# Designing a minibinder against a Flavobacterium response regulator

This site on a LytR/AlgR family response regulator transcription factor from Flavobacterium posed a problem of mixed chemistry. Aliphatic side chains, a methionine and a tyrosine lay among acidic residues and lysines, across helices and adjoining loops. A binder had to cover the nonpolar surface while leaving the nearby charges either in water or beside a suitable partner.

Target sequence: MMIPDTVKILIVEDEVLIAEYIKEMLGDEGFTYVKMAHDREDALLLFRSFDPDIILMDINIHGRDTGIDLAASKNAGADIIFLTAQSDTATMQKALATGPRSYLTKPLRKTDLMAAIQLGLHNKQNRFVTIKDGHSTFKIAQDDILYIKADNVYLDIHTSKKTFTIRQTLEKFMQELDAAVFFKTHRSYIVNRRAITGKGSKAVYIGAIEIPLSRSYSMDL

Starting sequence of the 65-residue helical binder: MSEREKADREFIVELFNAFESLGLEGLEDLYNRNLKKFGFTERQRKIAKKVLEYLREQKEKEKKQ

Predicted structure:
Amino acid sequence: MMIPDTVKILIVEDEVLIAEYIKEMLGDEGFTYVKMAHDREDALLLFRSFDPDIILMDINIHGRDTGIDLAASKNAGADIIFLTAQSDTATMQKALATGPRSYLTKPLRKTDLMAAIQLGLHNKQNRFVTIKDGHSTFKIAQDDILYIKADNVYLDIHTSKKTFTIRQTLEKFMQELDAAVFFKTHRSYIVNRRAITGKGSKAVYIGAIEIPLSRSYSMDL
Amino acid sequence: MSEREKADREFIVELFNAFESLGLEGLEDLYNRNLKKFGFTERQRKIAKKVLEYLREQKEKEKKQ
Repeated sequence: MMIPDTVKILIVEDEVLIAEYIKEMLGDEGFTYVKMAHDREDALLLFRSFDPDIILMDINIHGRDTGIDLAASKNAGADIIFLTAQSDTATMQKALATGPRSYLTKPLRKTDLMAAIQLGLHNKQNRFVTIKDGHSTFKIAQDDILYIKADNVYLDIHTSKKTFTIRQTLEKFMQELDAAVFFKTHRSYIVNRRAITGKGSKAVYIGAIEIPLSRSYSMDL
Repeated sequence: MSEREKADREFIVELFNAFESLGLEGLEDLYNRNLKKFGFTERQRKIAKKVLEYLREQKEKEKKQ
């Protein structure tokens, strides 16, 4: 199952009392990596600096449909869950057009909020790539990939279960991966950011596995 | 209007906004948590208790209709 304290959640809600309560409800369920924004400017800053996995976004932050407009400026890796008063059809259509993970109607129920979060996290874990290893074709969940190592014209794709070998360049394979999660640490390595358990000046660690971190790539972390 | 009266009105507005977003059950839970954690002033606790009593009464009237 997922590890709640590694999931970054941003609450965008102009009412402080409501935002604090939502944060406390999330904490009860183990989601402790939570930040709040009470206006547009703070939300924009936190999209970049906090880089949330999930954004709980009130549609109306100091004005009509302001949360919908703000959704266009989200960080790439975030899934949005809108919080909405059940208002008019036009507002709902505009919200849906942004491609949110889901939306919840007010009054907000704890069970609905938790279900929406869990479904969103499940869907993030189910993003896949298709690879051909020899004569066999595999559909691999990206969340199962720990790191990828280039060796000449081949890539070794290290997953939680086994290592796959494909004939492909690191750069081309990177294009099929979620850029919010995977990044190059070295000319020969791509690492799943969520698999990292430690970082030094010259390496990142996935448990006992040491992955080189070259100077030219260290600023991308 | 005094600064205290203005603060009381703003707090009451916050509570009704919270009621609209969280419902009665959510507002009750929020209130109970604030008895333990958030540090409502004694004045705020009295105000919140009165708002909750009012909302409970309104819900009971709606059930009987």

All structures and outcomes here were computed, so the verdicts reflect predicted interface quality and no measured affinity. Each mutant was made from, and compared with, the current lead: the best design up to that point, initially the starting one. Substitutions always refer to the binder.

1. The first mutant, p.Leu22Tyr, replaced a leucine in the binder's first helix that rested against target Tyr21. The modelled interface deteriorated sharply, and the binder could no longer be placed reliably. One plausible reason was that tyrosine brought a hydroxyl into nonpolar surroundings, where shedding water is costly without a hydrogen-bond partner.

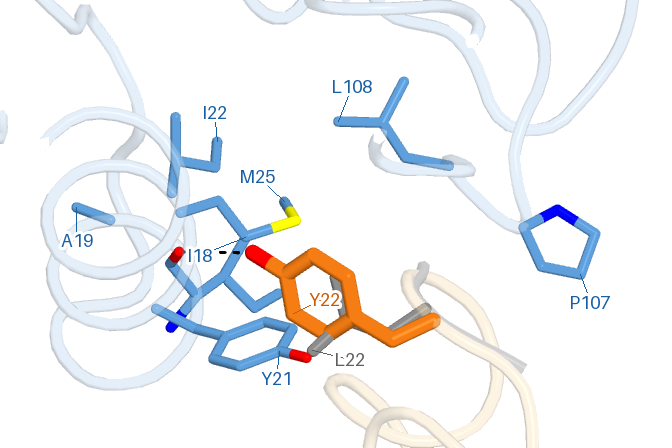
Binder p.Leu22Tyr is shown with the old side chain gray, the new one orange, and target residues including Ile18, Tyr21 and Met25 blue. The close-ups each come from a single predicted structure, whose polar contacts are dashed; the text follows the consensus of the predictions, so the two can differ.

2. Next came p.Leu15Glu + p.Asn17Ser + p.Gly23His, in the first helix and following loop. Binder Asn17 had packed against target Glu15 and hydrogen-bonded to it, while Leu15 and Gly23 only grazed target Leu17 and Pro107, respectively. A large deterioration followed, leaving no trustworthy model of the complex. Serine may have been too short to keep the hydrogen bond, although its effect was not isolated.

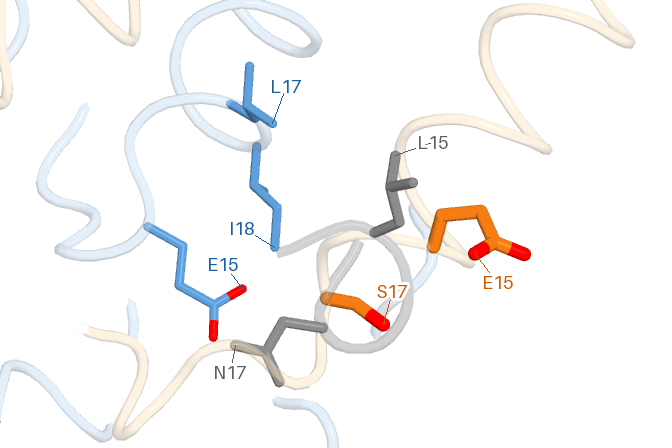
Binder p.Leu15Glu + p.Asn17Ser appears beside target Glu15, Leu17 and Ile18.

3. In p.Glu20Ile + p.Asp29Met + p.Asn34Phe, the most engaged of the old residues was Asp29, in the second helix, which lay against target Tyr21 and hydrogen-bonded to it. Binder Glu20 had brushed target Lys106 and Pro107, and Asn34 had no lasting contact. The modelled interface deteriorated severely, and the binder's position became uncertain. Methionine is a poor hydrogen-bond acceptor, which made it a reasonable suspect among the three.

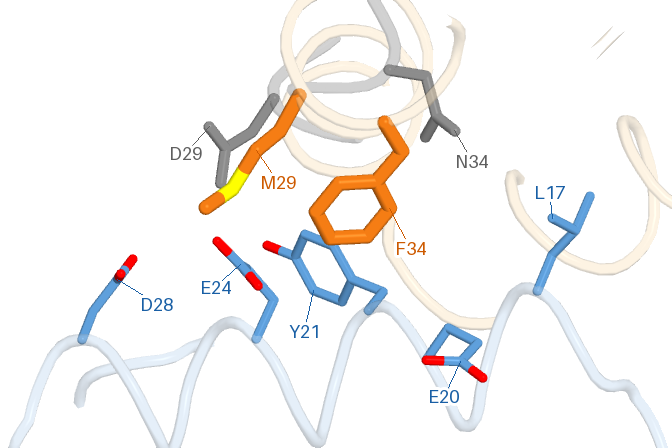
Binder p.Asp29Met + p.Asn34Phe is drawn with target residues including Glu20, Tyr21 and Glu24.

4. The substitution p.Phe40Leu altered a binder loop residue that leaned on target Leu17. The modelled interface deteriorated. Leu40 made no persistent contact with the target, suggesting that hydrophobicity alone was insufficient and that reach from the loop also mattered.

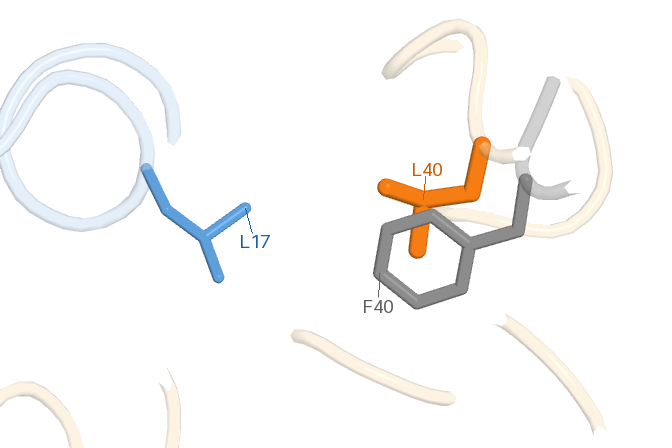
Binder p.Phe40Leu is shown with target Leu17.

5. The combination p.Asn17Gln + p.Leu22Tyr + p.Lys37Arg changed, respectively, a hydrogen-bond partner of target Glu15, a packing partner of target Tyr21 and a salt-bridge partner of target Glu24. The modelled interface deteriorated greatly, and no dependable arrangement emerged. Since p.Leu22Tyr had done comparable damage alone, this mutant said little about the two conservative substitutions beside it.

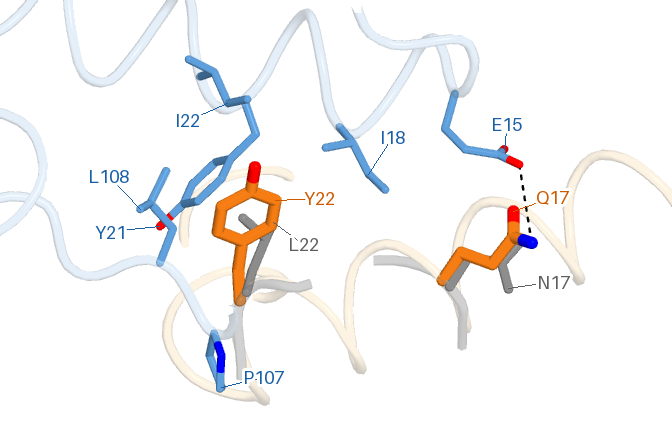
Binder p.Asn17Gln + p.Leu22Tyr appears among target residues including Glu15, Ile18 and Tyr21.

6. With p.Ser21Leu + p.Leu22Ala + p.Phe40Trp, bulk was redistributed. Binder Ser21, in the first helix, had nestled against target Ile18 and Lys106 and shared a backbone hydrogen bond with target Leu108; Leu22 had touched target Tyr21, and Phe40 target Leu17. The deterioration was large, with no credible placement of the binder. Trimming position 22 to a methyl group may have removed important packing, but the three effects could not be separated.

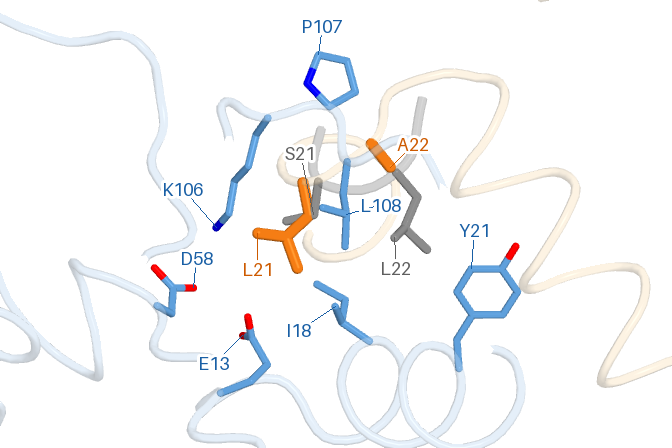
Binder p.Ser21Leu + p.Leu22Ala is laid onto the earlier design's pose, near target residues including Ile18, Tyr21, Lys106 and Leu108.

7. The single substitution p.Asp29Ser shortened the second-helix residue that touched and hydrogen-bonded to target Tyr21. The modelled interface deteriorated steeply, and the complex lost its defined geometry. Serine can form hydrogen bonds, but it probably lacked the reach and charge that make a carboxylate a good acceptor for a tyrosine hydroxyl.

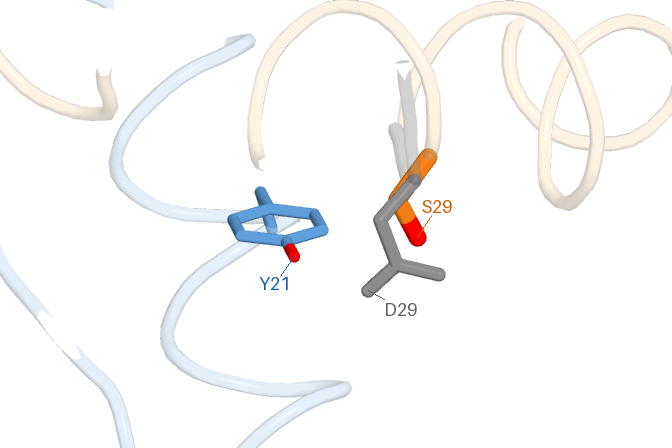
Binder p.Asp29Ser is drawn beside target Tyr21.

8. The next mutant carried p.Leu22Ile + p.Gly26Trp + p.Phe38Tyr. Binder Leu22 had packed against target Tyr21, Gly26 in the second helix had just skimmed that residue, and Phe38 in the loop had no regular partner. Here the modelled interface deteriorated heavily, leaving the docking unresolved. A tryptophan in a space previously occupied by glycine may have crowded the target, though either companion could have contributed.

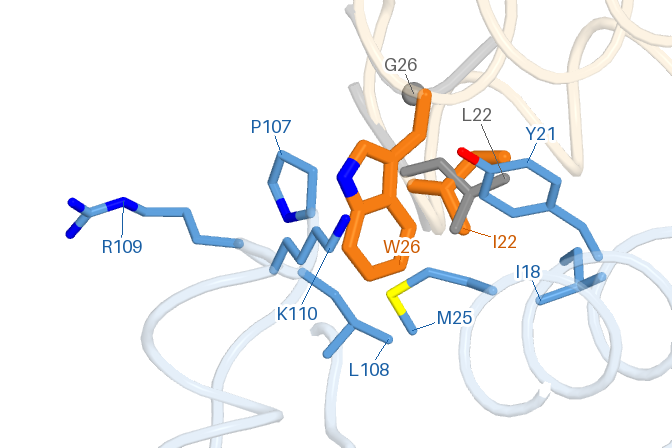
Binder p.Leu22Ile + p.Gly26Trp is shown with target residues including Tyr21, Met25 and Leu108.

9. In p.Arg33Asn, the second helix gave up an arginine that lay along target Tyr21 and Glu24 and formed salt bridges with target Glu24 and Asp28, though it also sat near the like charge of target Lys110. The modelled interface deteriorated drastically. No reliable complex remained, probably because a short, neutral amide could replace neither the charge pairing nor the packing of arginine's long side chain.

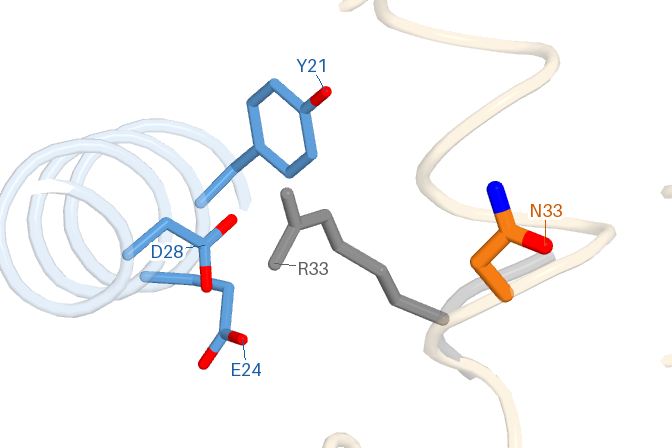
Binder p.Arg33Asn appears with target Tyr21, Glu24 and Asp28.

10. The substitution p.Val13Glu put a charge at a first-helix position with no consistent target contact. The modelled interface improved, and this mutant became the current lead. Glu13 found no steady partner either, and binder Arg33 stopped packing against target Glu24 while keeping its salt bridges. The contacts did not explain the gain; glutamate's greater helix propensity was one possible cause.

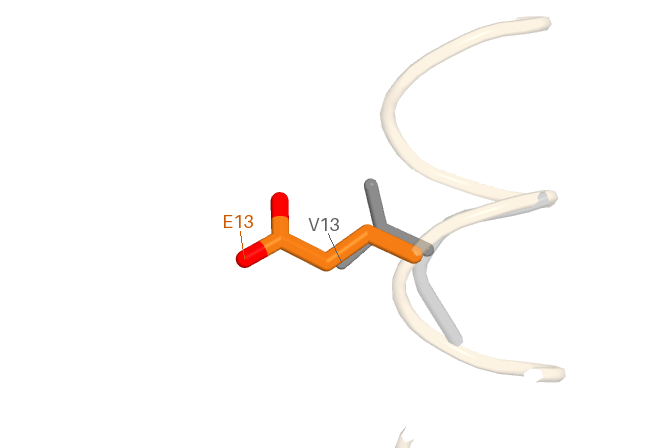
Binder p.Val13Glu is shown with no target residue close enough to be drawn.

11. On that background came p.Glu14Val + p.Leu30Ala + p.Arg33Ser. Binder Glu14 had lightly touched target Glu15 and Leu17, Leu30 in the second helix had covered target Leu17 and Tyr21, and Arg33 had met target Tyr21, Glu24 and Asp28. The modelled interface deteriorated sharply. Val14 and Ala18 now packed against target Glu15 and Ile18, respectively, and Ala30 kept leucine's partners, but Ser33 offered only a hydrogen bond to target Glu24. Binder Asn17 also lost target Glu15, and Lys37 its salt bridge. The polar losses plausibly outweighed the added packing.

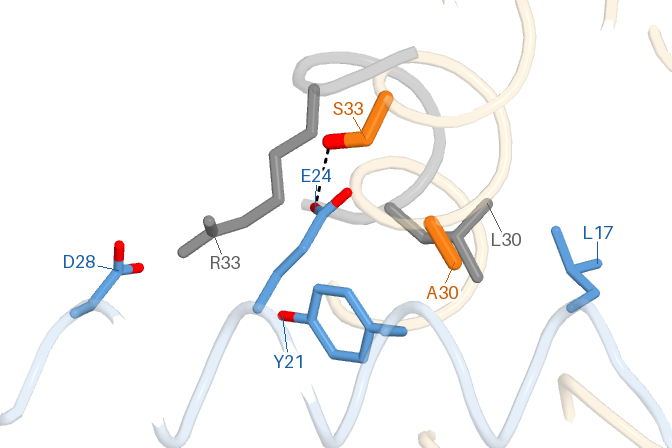
Binder p.Leu30Ala + p.Arg33Ser is drawn with target Leu17, Tyr21, Glu24 and Asp28.

12. The mutant p.Glu20Lys + p.Leu30Phe + p.Phe40Tyr reversed a charge on the fringe of target Lys106 and Pro107, enlarged the residue covering target Leu17 and Tyr21, and added a hydroxyl to the loop ring against target Leu17. The modelled interface deteriorated. Lys20 and Phe30 retained their predecessors' contacts, whereas Tyr40 disengaged. Binder Phe38 reached target Leu17, and Arg33 was no longer near target Lys110. The loss at position 40 may have mattered most, but it was not isolated.

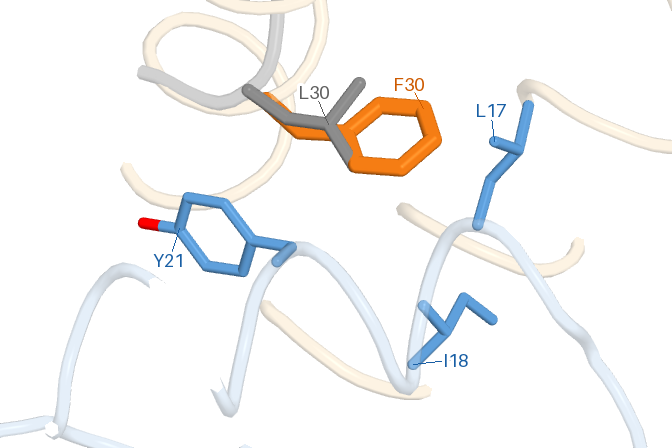
Binder p.Leu30Phe appears beside target Leu17, Ile18 and Tyr21.

13. With p.Leu30Ile, the leucine lying across target Leu17 and Tyr21 became its isomer. The modelled interface held about level, and the current lead stayed. Ile30 kept both partners, while binder Leu22 gained contact with target Ile18 and Phe38 with target Glu20. Either branching pattern apparently fitted, and extra contacts did not automatically bring a benefit.

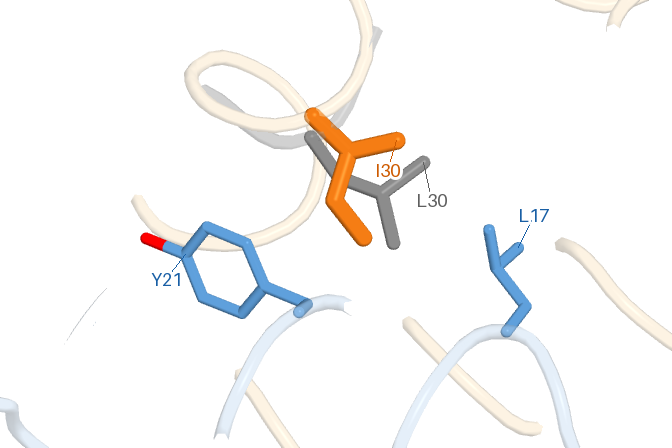
Binder p.Leu30Ile is shown with target Leu17 and Tyr21.

14. The combination p.Leu22Phe + p.Leu30Ile + p.Phe40Trp reshaped the hydrophobic face, where Leu22 had touched target Tyr21, Phe40 target Leu17, and Leu30 both. The modelled interface improved, and all three substitutions joined Glu13 in the current lead. Phe22 settled among target Ile18, Tyr21, Ile22, Met25 and Leu108. Ile30 kept only target Tyr21, Trp40 held target Leu17, and binder Glu14 and Phe38 gained packing against target Leu17 and Glu20, respectively. A ring without tyrosine's hydroxyl seemed well suited to the nonpolar patch around position 22, although no mutant tested it alone.

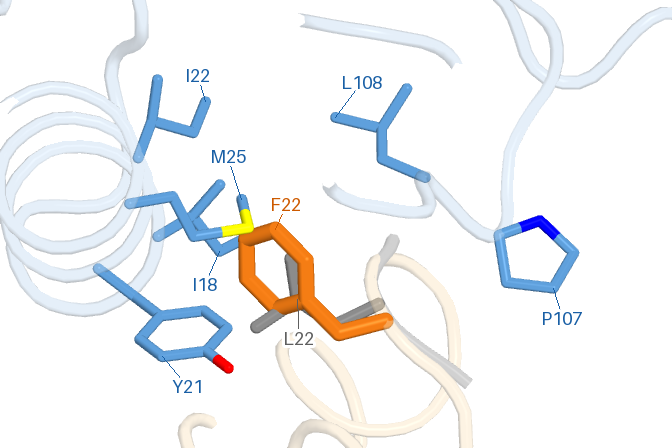
Binder p.Leu22Phe is drawn among target Ile18, Tyr21, Ile22, Met25, Pro107 and Leu108.

15. Then came p.Glu20Leu + p.Ser21Trp + p.Phe38Gly. Binder Glu20 had skirted target Lys106 and Pro107, Ser21 had engaged target Ile18, Lys106 and Leu108, and Phe38 had rested on target Glu20 and Glu24. The modelled interface was rated much the same, so none was retained. Trp21 kept the backbone hydrogen bond and extended its packing to target Glu13, Asp58, Leu83 and Leu108; Leu20 remained peripheral, and Gly38 lost contact. Gains and losses may have cancelled, or covering acidic groups with a ring may have earned little.

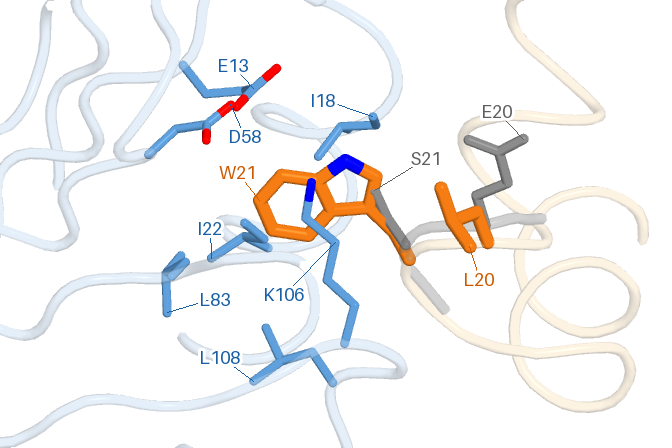
Binder p.Glu20Leu + p.Ser21Trp appears with target residues including Glu13, Ile18, Asp58, Leu83 and Lys106.

16. In p.Asn34Arg + p.Lys37Ser + p.Gly39Ala, a positive charge moved along the second helix and the following loop gained a methyl group. Of the old residues, only Lys37 had a steady partner, through its salt bridge with target Glu24. The modelled interface improved, making this mutant the current lead. Arg34 paired with both target Glu20 and Glu24, while Ser37 and Ala39 made no lasting contact. Binder Arg33 gave up its bridge to target Glu24, and Phe38 its packing against target Glu20. The charge was probably better placed at position 34, though the other substitutions could have helped.

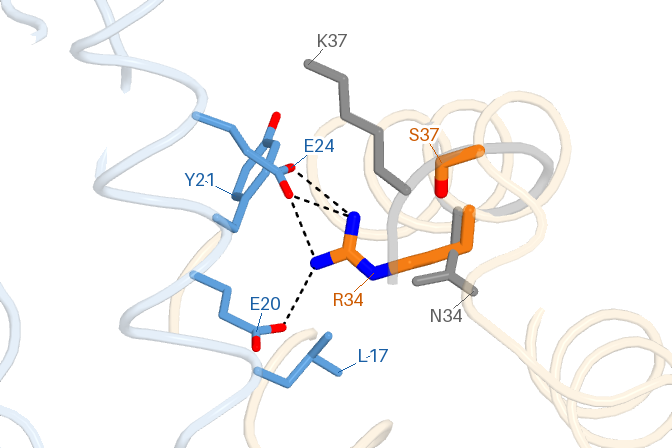
Binder p.Asn34Arg + p.Lys37Ser is shown with target Leu17, Glu20, Tyr21 and Glu24.

17. The substitution p.Glu20Asp shortened a first-helix acid that only brushed target Lys106 and Pro107. The modelled interface was essentially unchanged, and the current lead was kept. Asp20 made the same glancing contacts, suggesting that this difference in length mattered little at the rim.

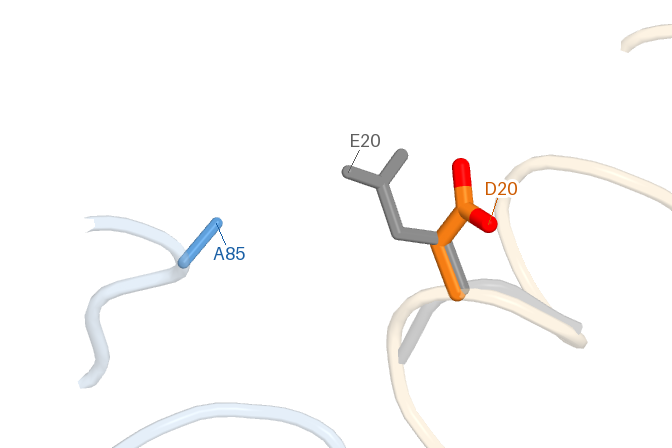
Binder p.Glu20Asp is drawn with target Ala85.

18. The mutant p.Arg9Ala + p.Glu53Asp + p.Gln58Glu altered one residue in the first helix and two in the third, none in regular contact with the target. The modelled interface neither improved nor deteriorated appreciably, and the substitutions were not carried forward. The new residues also stayed clear of the target, which probably explained their small effect.

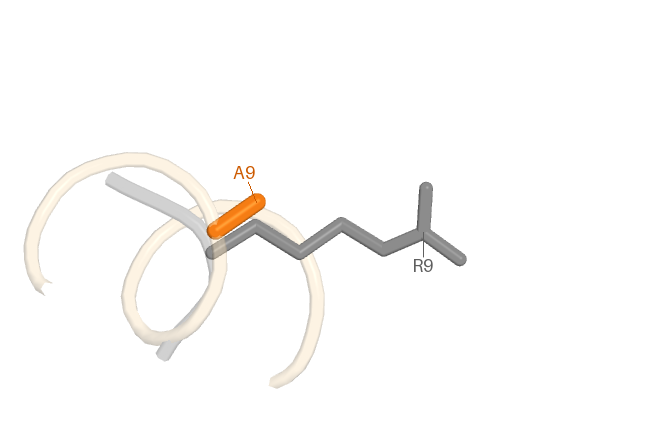
Binder p.Arg9Ala appears with no target residue near enough to be drawn.

The best design overall was mutant 16, carrying p.Val13Glu + p.Leu22Phe + p.Leu30Ile + p.Asn34Arg + p.Lys37Ser + p.Gly39Ala + p.Phe40Trp. Its interface was confidently modelled and greatly improved over that of the starting design.

Final sequence: MSEREKADREFIEELFNAFESFGLEGLEDIYNRRLKSFAWTERQRKIAKKVLEYLREQKEKEKKQ

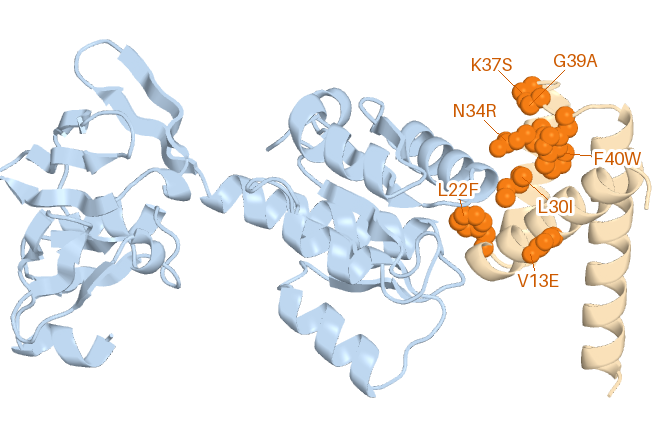
The whole final complex is shown with the target pale blue, the binder pale orange, and the side chains that differ from the start as orange spheres.

Taken together, the predictions favored a hydrophobic centre bordered by well-placed polar groups. At the centre, binder Phe22 lay among target Ile18, Tyr21, Ile22, Met25 and Leu108. Leucine or isoleucine served at position 30, which in the final model touched both target Leu17 and Tyr21, and phenylalanine or tryptophan at position 40 reached target Leu17.

Around that centre, they favored Asp29 as the hydrogen-bond partner of target Tyr21, and arginines at positions 33 and 34 facing the target's acidic Glu20, Glu24 and Asp28. Binder Asn17 hydrogen-bonded to target Glu15, and Ser21 to target Lys106 and the backbone of Leu108. Glutamate was preferred to valine at binder position 13 despite having no steady contact. Single substitutions supported Glu13, Asp29 and Arg33, whereas the case for Phe22, Arg34 and Trp40 rested on combinations.

The clearest things to avoid, by these predictions, were tyrosine at binder position 22, serine at 29, a short neutral residue at 33 and leucine at 40.